The target was a tetrapyrrole methylase domain-containing protein from an unclassified Streptomyces.

Target sequence: MSLHTPDTTLVRHIRVVAVDAGAQQVTRAALTQLRAAALVLHPLRPALDVGRLTAGPAESLALPGPDGADAQGACARVLEQILYRVGAVGDVAVLLPGGPPWAGPLVRELQELADRWEISLHIEPGVPAAQPAAR

Starting nanobody sequence: DVQLVESGGGLVQAGGSLRLSCAASGFHLSDYSVYWGRQAPGKGREWVSGIIPYLGMIAYAKSVKGRFTISRDNAKNTLYLQMNNLKPEDTALYYCARGLGSPGQDTYWGQGTQVTVSS

In silico complex, binder last:
């Protein structure tokens, strides 16, 4: 029986998971996060084989304009889609290949919103800024 | 044309209650994230409470949790804030807004309704 009231006792989770768009190397930690989520949100990219990264459903995120002329507006719409989905399914991973121009502002805004809305936020750094040199 | 009009503010003694209303036009409250904010003299804007639509979430600032209740009436397209056990530090201009309450978000605001809590 659905009561149409938000379940205030359910802790909702957002997992931001970065992957290297060029190398297709995905850490074990990143796979664990992607496979734990009830839903994976991802950009539509030809080189990104989302089906290999998830254990469950995935949806693409819509990004207006590649040139960043509407970067703040694009961030706002993506944030709404993320929050609507985590509200509905409880546990969402957001897959970020590389560093698209909006990714830094998106992560900063998610941190503020997660604190405000009492959402558990996990940021899984992707590849490789500190790791590949040590191997 | 998006419009938000607040009402229900006033002067109230500490420990008292008020209910604020925010009548929305130009959009349906059921389709958008909406929130109450407030601005006290000499302070910046403070997010107070918000609703994300559909099966979404309700949240409260720590300073008002347990004392304030946000609700909406979709048939009247009206957002409410029930404020109980009011304290002098709740004195502020209260406004409703469409958006997530994040800096740099594209949001619409009402002009606000004054709440003054005397000791």
């Amino acid at each position: 029986m659905s009561l149409h009231t938000p379940d205030t006792t359910l802790v909702r989770h957002i997992r931001v998971v970065a992957v290297d768009a060029g190398a297709q190397q995905v850490t074990r930690a990143a796979l664990t996060q992607l496979r734990a989520a009830a839903l994976v949100l991802h950009p539509l990219r030809p080189a990104l084989d989302v089906g290999r990264l998830t254990a469950g459903p995935a949806e693409s995120l819509a990004l207006p304009g590649p040139d960043g002329a509407d970067a703040q507006g694009a961030c706002a719409r993506v944030l709404e889609q993320i929050l609507y989905r985590v509200g509905a399914v409880g546990d969402v991973a957001v897959l970020l290949p590389g560093g698209p121009p909006w990714a830094g502002p998106l992560v900063r805004e998610l941190q503020e919103l997660a604190d405000r809305w009492e959402i558990s936020l996990h940021i899984e750094p992707g590849v490789p800024a500190a790791q590949p040199a040590a191997r | 044309d998006v419009q938000l009009v607040e009402s229900g503010g006033g002067l109230v003694q500490a420990g008292g209650s008020l209910r604020l209303s925010c009548a929305a036009s130009g959009f349906h409250l059921s389709d958008y994230s909406v929130y109450w904010g407030r601005q006290a003299p000499g302070k910046g804007r403070e997010w107070v409470s918000g609703i994300i639509p559909y099966l979404g979430m309700i949240a409260y600032a720590k300073s008002v949790k347990g004392r304030f209740t946000i609700s909406r009436d979709n048939a009247k397209n009206t957002l409410y804030l029930q404020m109980n056990n009011l304290k002098p530090e709740d004195t502020a201009l209260y406004y409703c807004a469409r958006g997530l309450g994040s800096p740099g978000q594209d949001t619409y605001w009402g002009q606000g309704t004054q709440v003054t809590v005397s000791s």

All structures and effects on binding described here were computed rather than measured, and reflect how a structure prediction model judged each interface.

## Mutant 1: I52T

I52T was predicted to bind more weakly than the starting design, which remained the incumbent. In CDR2, I52 had packed against target L83, Y84 and W117, whereas the mutant could not be placed reliably. Threonine was probably too small and polar for this hydrophobic patch.

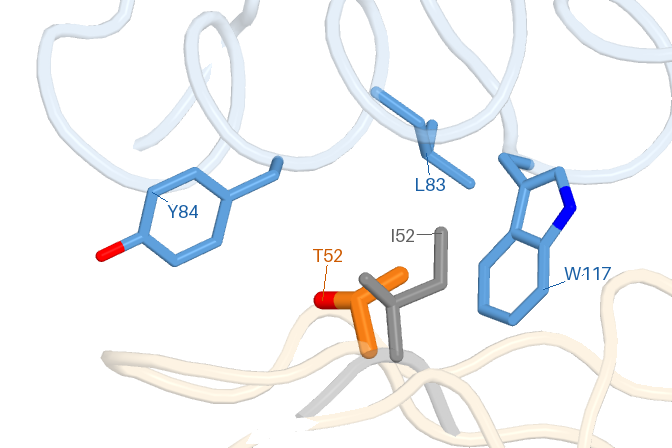
I52T is shown with the old side chain in gray, the new one in orange, and target L83, Y84 and W117 in blue. The close-ups each come from a single predicted structure, whose polar contacts are dashed; the text follows the consensus of the predictions, so the two can differ.

## Mutant 2: D31M+I51F+G101W

D31M+I51F+G101W was computed to be unfavorable. D31 in CDR1 and I51 in CDR2 had only grazed target Y84 and W117, respectively, while G101 in CDR3 had made a backbone hydrogen bond to target R116. Tryptophan may have crowded that bond, but no dependable pose emerged and no single mutation could be blamed.

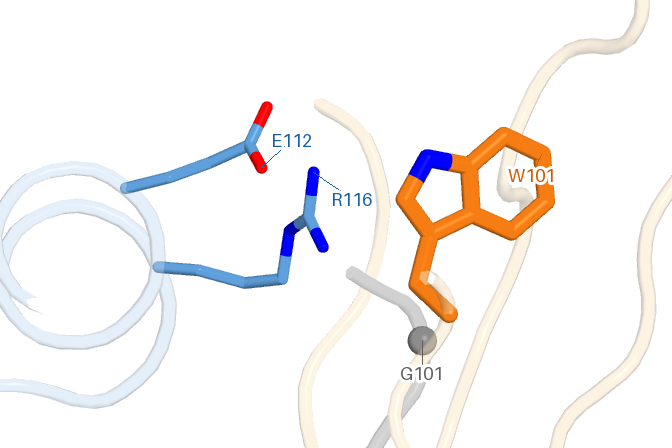
G101W is shown with target E112 and R116.

## Mutant 3: I52W+I58M+A59D

With I52W+I58M+A59D, the modelled interaction became much weaker. All three CDR2 positions had touched target W117, although I58 did so only lightly. The mutant's placement was uncertain, but excess bulk at 52 or a charge at 59 could have disrupted packing around that ring.

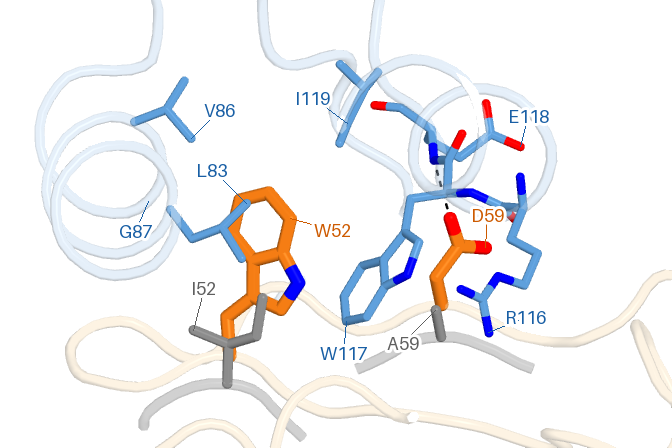
I52W and A59D are shown with target residues including L83, R116, W117 and E118.

## Mutant 4: M57E

M57E weakened the modelled interaction. M57 in CDR2 had rested against target R12, W117 and I119, and no convincing pose was found without it. Although glutamate could in principle pair with the arginine, nonpolar packing appeared to matter more.

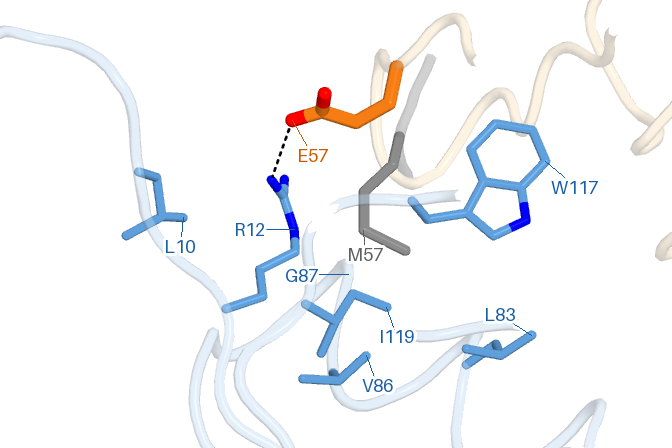
M57E is shown with target residues including R12, W117 and I119.

## Mutant 5: Y32H+S33V+Y54D

Y32H+S33V+Y54D was predicted to bind more tightly and became the incumbent. In CDR1, Y32 and S33 had both brushed target Y84; H32 now lightly touched target E80, and V33 packed against target E80 and L83. In CDR2, Y54D gave up packing on target Y84 without forming a stable replacement contact.

Elsewhere, binder L55 gained contact with target A88, while binder M57 and L100 lost target I119 and L83, respectively. The added nonpolar surface of V33 was a plausible source of the gain, though it was not tested alone.

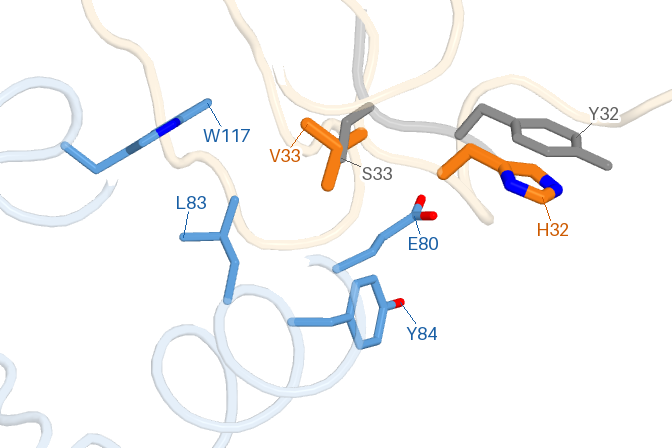
S33V and Y32H are shown with target E80, L83, Y84 and W117.

## Mutant 6: L100V

L100V was computed to be favorable and was carried forward. Like leucine, valine at this CDR3 position packed against target L79, E80 and L113 and made a backbone hydrogen bond to target R116. Binder H32 also gained a backbone hydrogen bond to target Y84. The shorter side chain may have let the loops settle better, but its own unchanged contacts did not explain the result.

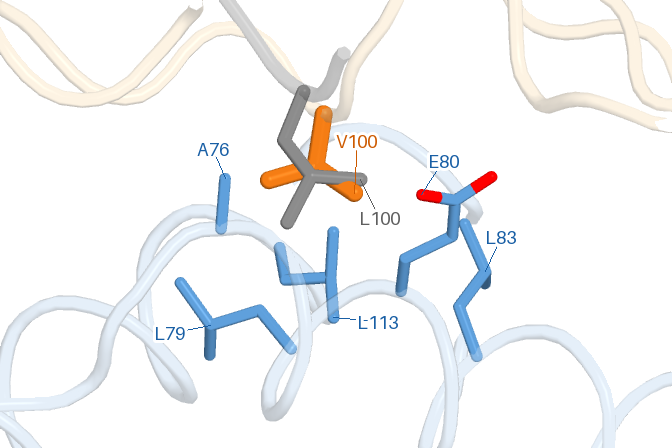
L100V is shown with target A76, L79, E80, L83 and L113.

## Mutant 7: P103R

P103R left predicted binding about the same and was not retained. Where the CDR3 proline had skimmed target E109, arginine formed a salt bridge and a backbone hydrogen bond with it, but also approached target R108. Repulsion between the arginines may have offset the gain. At target Y84, a hydrogen bond from binder D54 replaced contacts from binder H32 and V33.

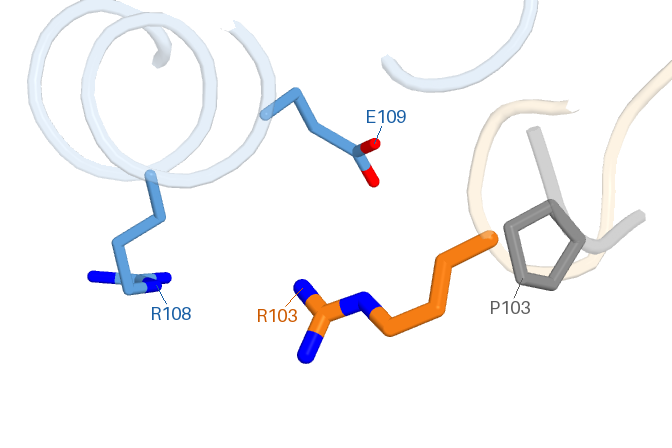
P103R is shown with target R108 and E109.

## Mutant 8: V33L+L55G+G101S

V33L+L55G+G101S was computed to be strongly unfavorable. L33 kept target L83 and reached W117, but lost valine's contacts with target E80 and Y84. L55G exchanged packing on target Y84, G87 and A88 for a backbone hydrogen bond to target R12.

In CDR3, both S101 and V100 lacked the earlier backbone hydrogen bonds to target R116, and V100 also lost target L113. These losses across all three loops probably outweighed the gains, which included binder M57 reaching target I119.

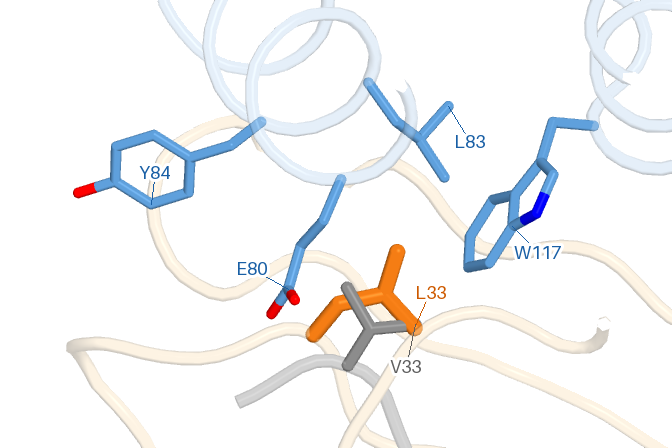
V33L is shown with target E80, L83, Y84 and W117.

## Mutant 9: D106Y

The modelled interaction was essentially unchanged by D106Y, so the incumbent stood. D106 in CDR3 had no consistent partner, whereas tyrosine lay against target Q72 and G73. Binder D54 replaced H32 in hydrogen bonding to target Y84, and binder V33 lost its backbone bond to target E80. The extra packing apparently added little or was cancelled out.

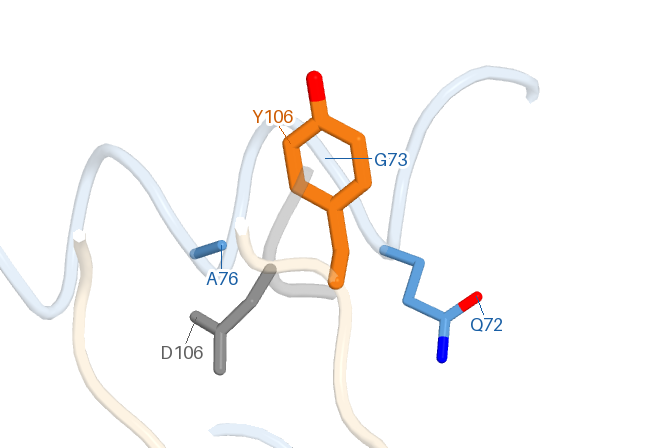
D106Y is shown with target Q72, G73 and A76.

## Mutant 10: M57P+I58L+A59F

M57P+I58L+A59F was predicted to bind far more weakly. All three original residues had touched target W117, with M57 also contacting target R12 and G87. No reliable binding mode remained. Proline may have distorted CDR2, or phenylalanine may have overfilled the space occupied by alanine.

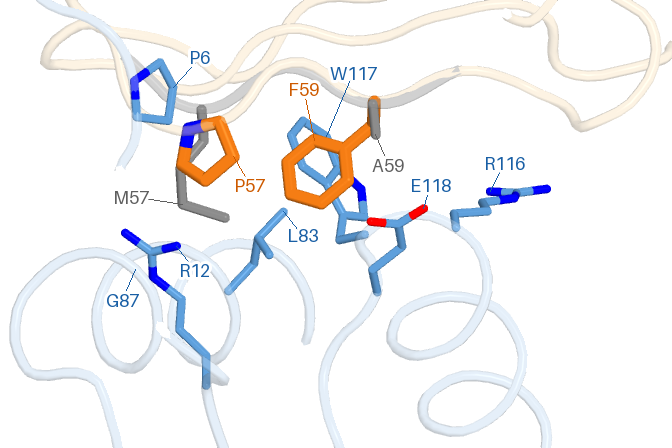
M57P and A59F are laid onto the earlier design's pose, with target residues including R12, G87 and W117.

## Mutant 11: G56D

G56D was computed to be roughly neutral and was not kept. Neither residue at this CDR2 position engaged the target steadily. Binder D54, M57 and Q105 gained contacts with target Y84, I119 and A76, respectively, while binder H32 and V33 lost theirs with target Y84, apparently to no net effect.

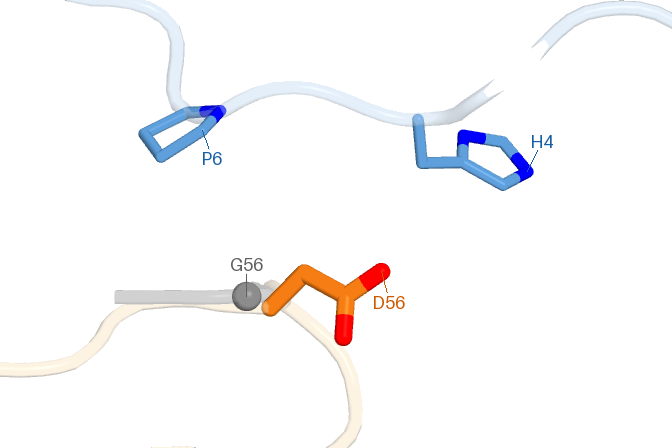
G56D is shown with target H4 and P6.

## Mutant 12: S30F+G56W+Q105W

S30F+G56W+Q105W was predicted to bind about as tightly as the incumbent, which stayed in place. Binder position 30 still only grazed target Y84, and position 56 still lacked a partner. In CDR3, Q105W traded a hydrogen bond to the backbone of target A76 for packing across target Q72, C75, A76, L79, P105, L106 and E109. Binder D54 again replaced H32 in bonding to target Y84. The contacts did not reveal why the broader footprint brought no benefit.

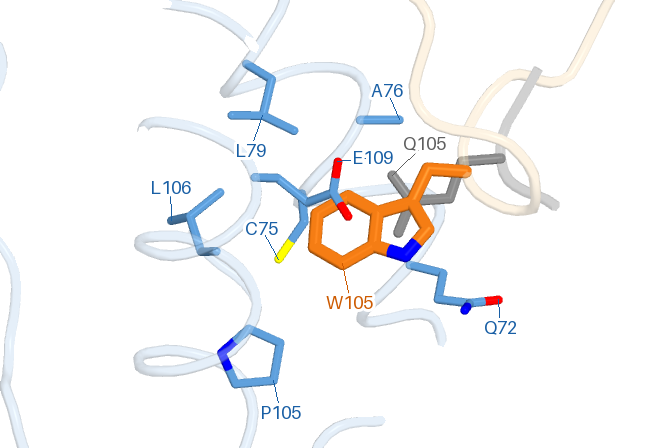
Q105W is shown with target residues including Q72, A76, L79 and E109.

## Mutant 13: M57L+I58T+G101S

The modelled interaction grew stronger with M57L+I58T+G101S, which became the incumbent. L57 retained packing on target R12 and W117 but not G87, T58 remained marginal to target W117, and S101 preserved the backbone hydrogen bond to target R116.

Elsewhere, binder H32 now hydrogen bonded to target E80 instead of Y84, binder V33 shifted from target Y84 to W117, and binder D54 bonded to target Y84. This rearrangement may have underlain the gain, which could not be assigned to one mutation. The presence of G101S here suggested that mutant 8 had suffered from its other mutations or from their combination with it.

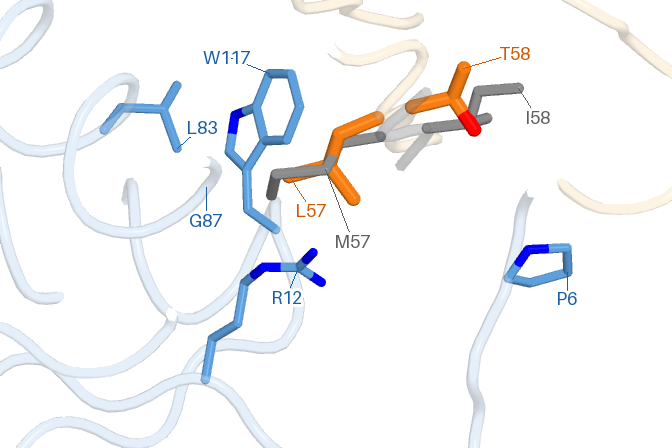
M57L and I58T are shown with target residues including R12, G87 and W117.

## Mutant 14: G99D

G99D made the modelled interaction much weaker. The CDR3 glycine had made only glancing contact with target E80, and aspartate placed a second negative charge beside it. Repulsion was the likeliest cause, though lost backbone flexibility may have contributed.

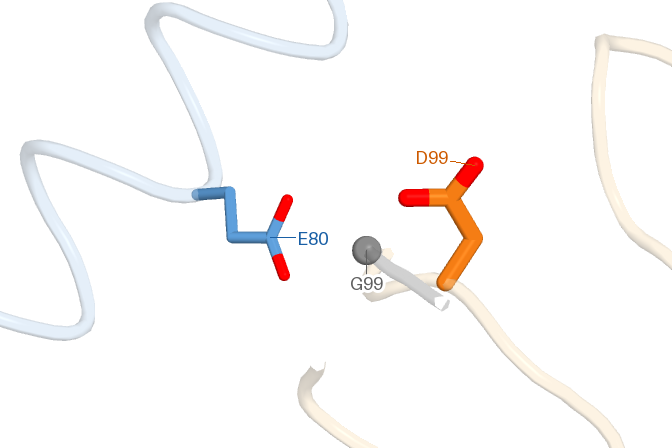
G99D is shown with target E80.

## Mutant 15: P103R

On the updated incumbent, P103R again made no appreciable difference to predicted binding and was dropped. Proline's packing against target E109 gave way to a salt bridge with target E112. In neither background, therefore, did an ion pair here offer a computed advantage.

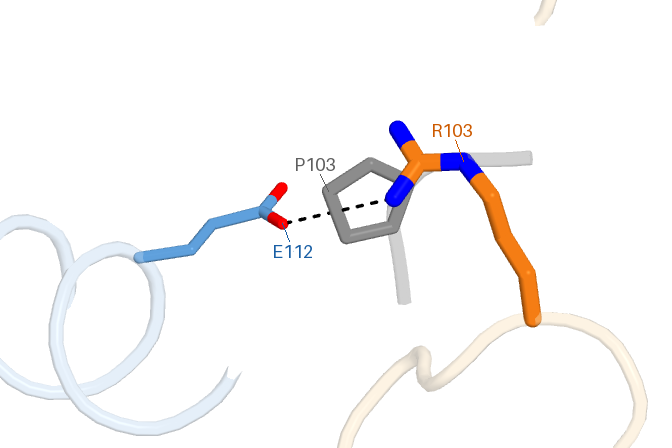
P103R is shown with target E112, with the old binder laid onto the new pose.

## Mutant 16: L55M+L57Q+S102Y

Much weaker binding was predicted for L55M+L57Q+S102Y. M55 lost leucine's packing on target Y84, G87 and A88 and merely brushed target R12. Q57 packed against and hydrogen bonded to target R12, but met target W117 through a bond to its backbone rather than by packing. Binder P53 replaced I52 against target Y84.

In CDR3, S102 had lightly touched target L79 and E109, whereas Y102 lay against target Q72, C75, A76 and E109. The new contacts seemingly could not compensate for the hydrophobic packing lost from CDR2.

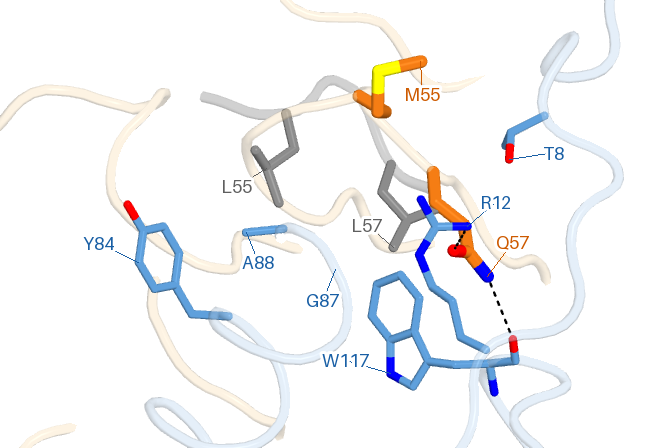
L57Q and L55M are shown with target residues including R12, Y84, A88 and W117.

## Mutant 17: H32A+L57E+Q105L

H32A+L57E+Q105L was computed to be highly unfavorable. In the incumbent, H32 had hydrogen bonded to target E80, L57 had packed against target R12 and W117, and Q105 had contacted target Q72. The mutant could not be positioned with confidence. Glutamate at 57 was a reasonable suspect given M57E, although the other mutations may have contributed.

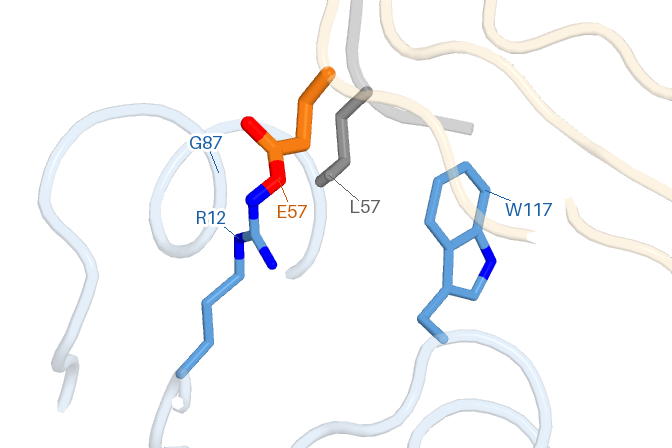
L57E is shown with target R12, G87 and W117.

## Final design and target preferences

Mutant 13 was the best design overall, carrying Y32H+S33V+Y54D+M57L+I58T+L100V+G101S. It was predicted to bind far more tightly than the starting nanobody, with moderate confidence in the modelled interface.

Final sequence: DVQLVESGGGLVQAGGSLRLSCAASGFHLSDHVVYWGRQAPGKGREWVSGIIPDLGLTAYAKSVKGRFTISRDNAKNTLYLQMNNLKPEDTALYYCARGVSSPGQDTYWGQGTQVTVSS

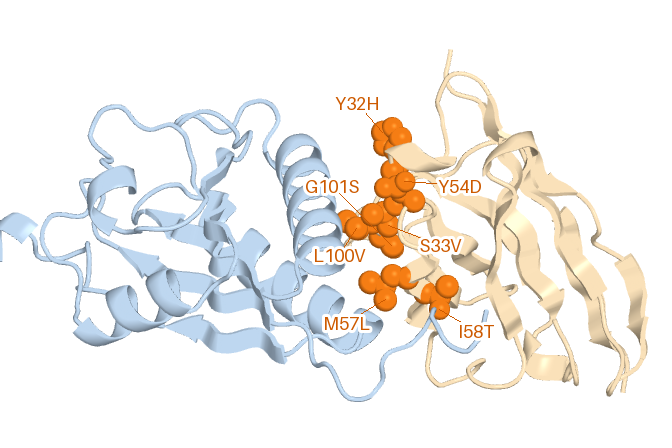
The final complex is shown with the target in pale blue, the binder in pale orange, and side chains that differ from the start as orange spheres.

The predictions favored small to medium aliphatic side chains against the target's helices. Binder V33 and I52 covered target L83 and W117, binder L55 covered target Y84, G87 and A88, binder L57 and A59 met target W117, and binder V100 rested on target L79 and L113. Polar contacts complemented this core: binder H32 and the V33 backbone bonded to target E80, binder D54 to target Y84, and the backbone of binder S101 to target R116. From the framework, W47 packed against target R116 and K65 formed a salt bridge with target E118, although neither was varied.

The predictions disfavored acidic residues at binder positions 57 and 99, and threonine at 52. Combined mutations argued more tentatively against replacing L55 or A59, against proline or glutamine at 57, and against tryptophan at 52 or 101. Arginine at 103 and aromatic residues at 105 or 106 made new contacts without improving predicted binding, which suggested that a close fit over the hydrophobic core mattered more than a larger interface.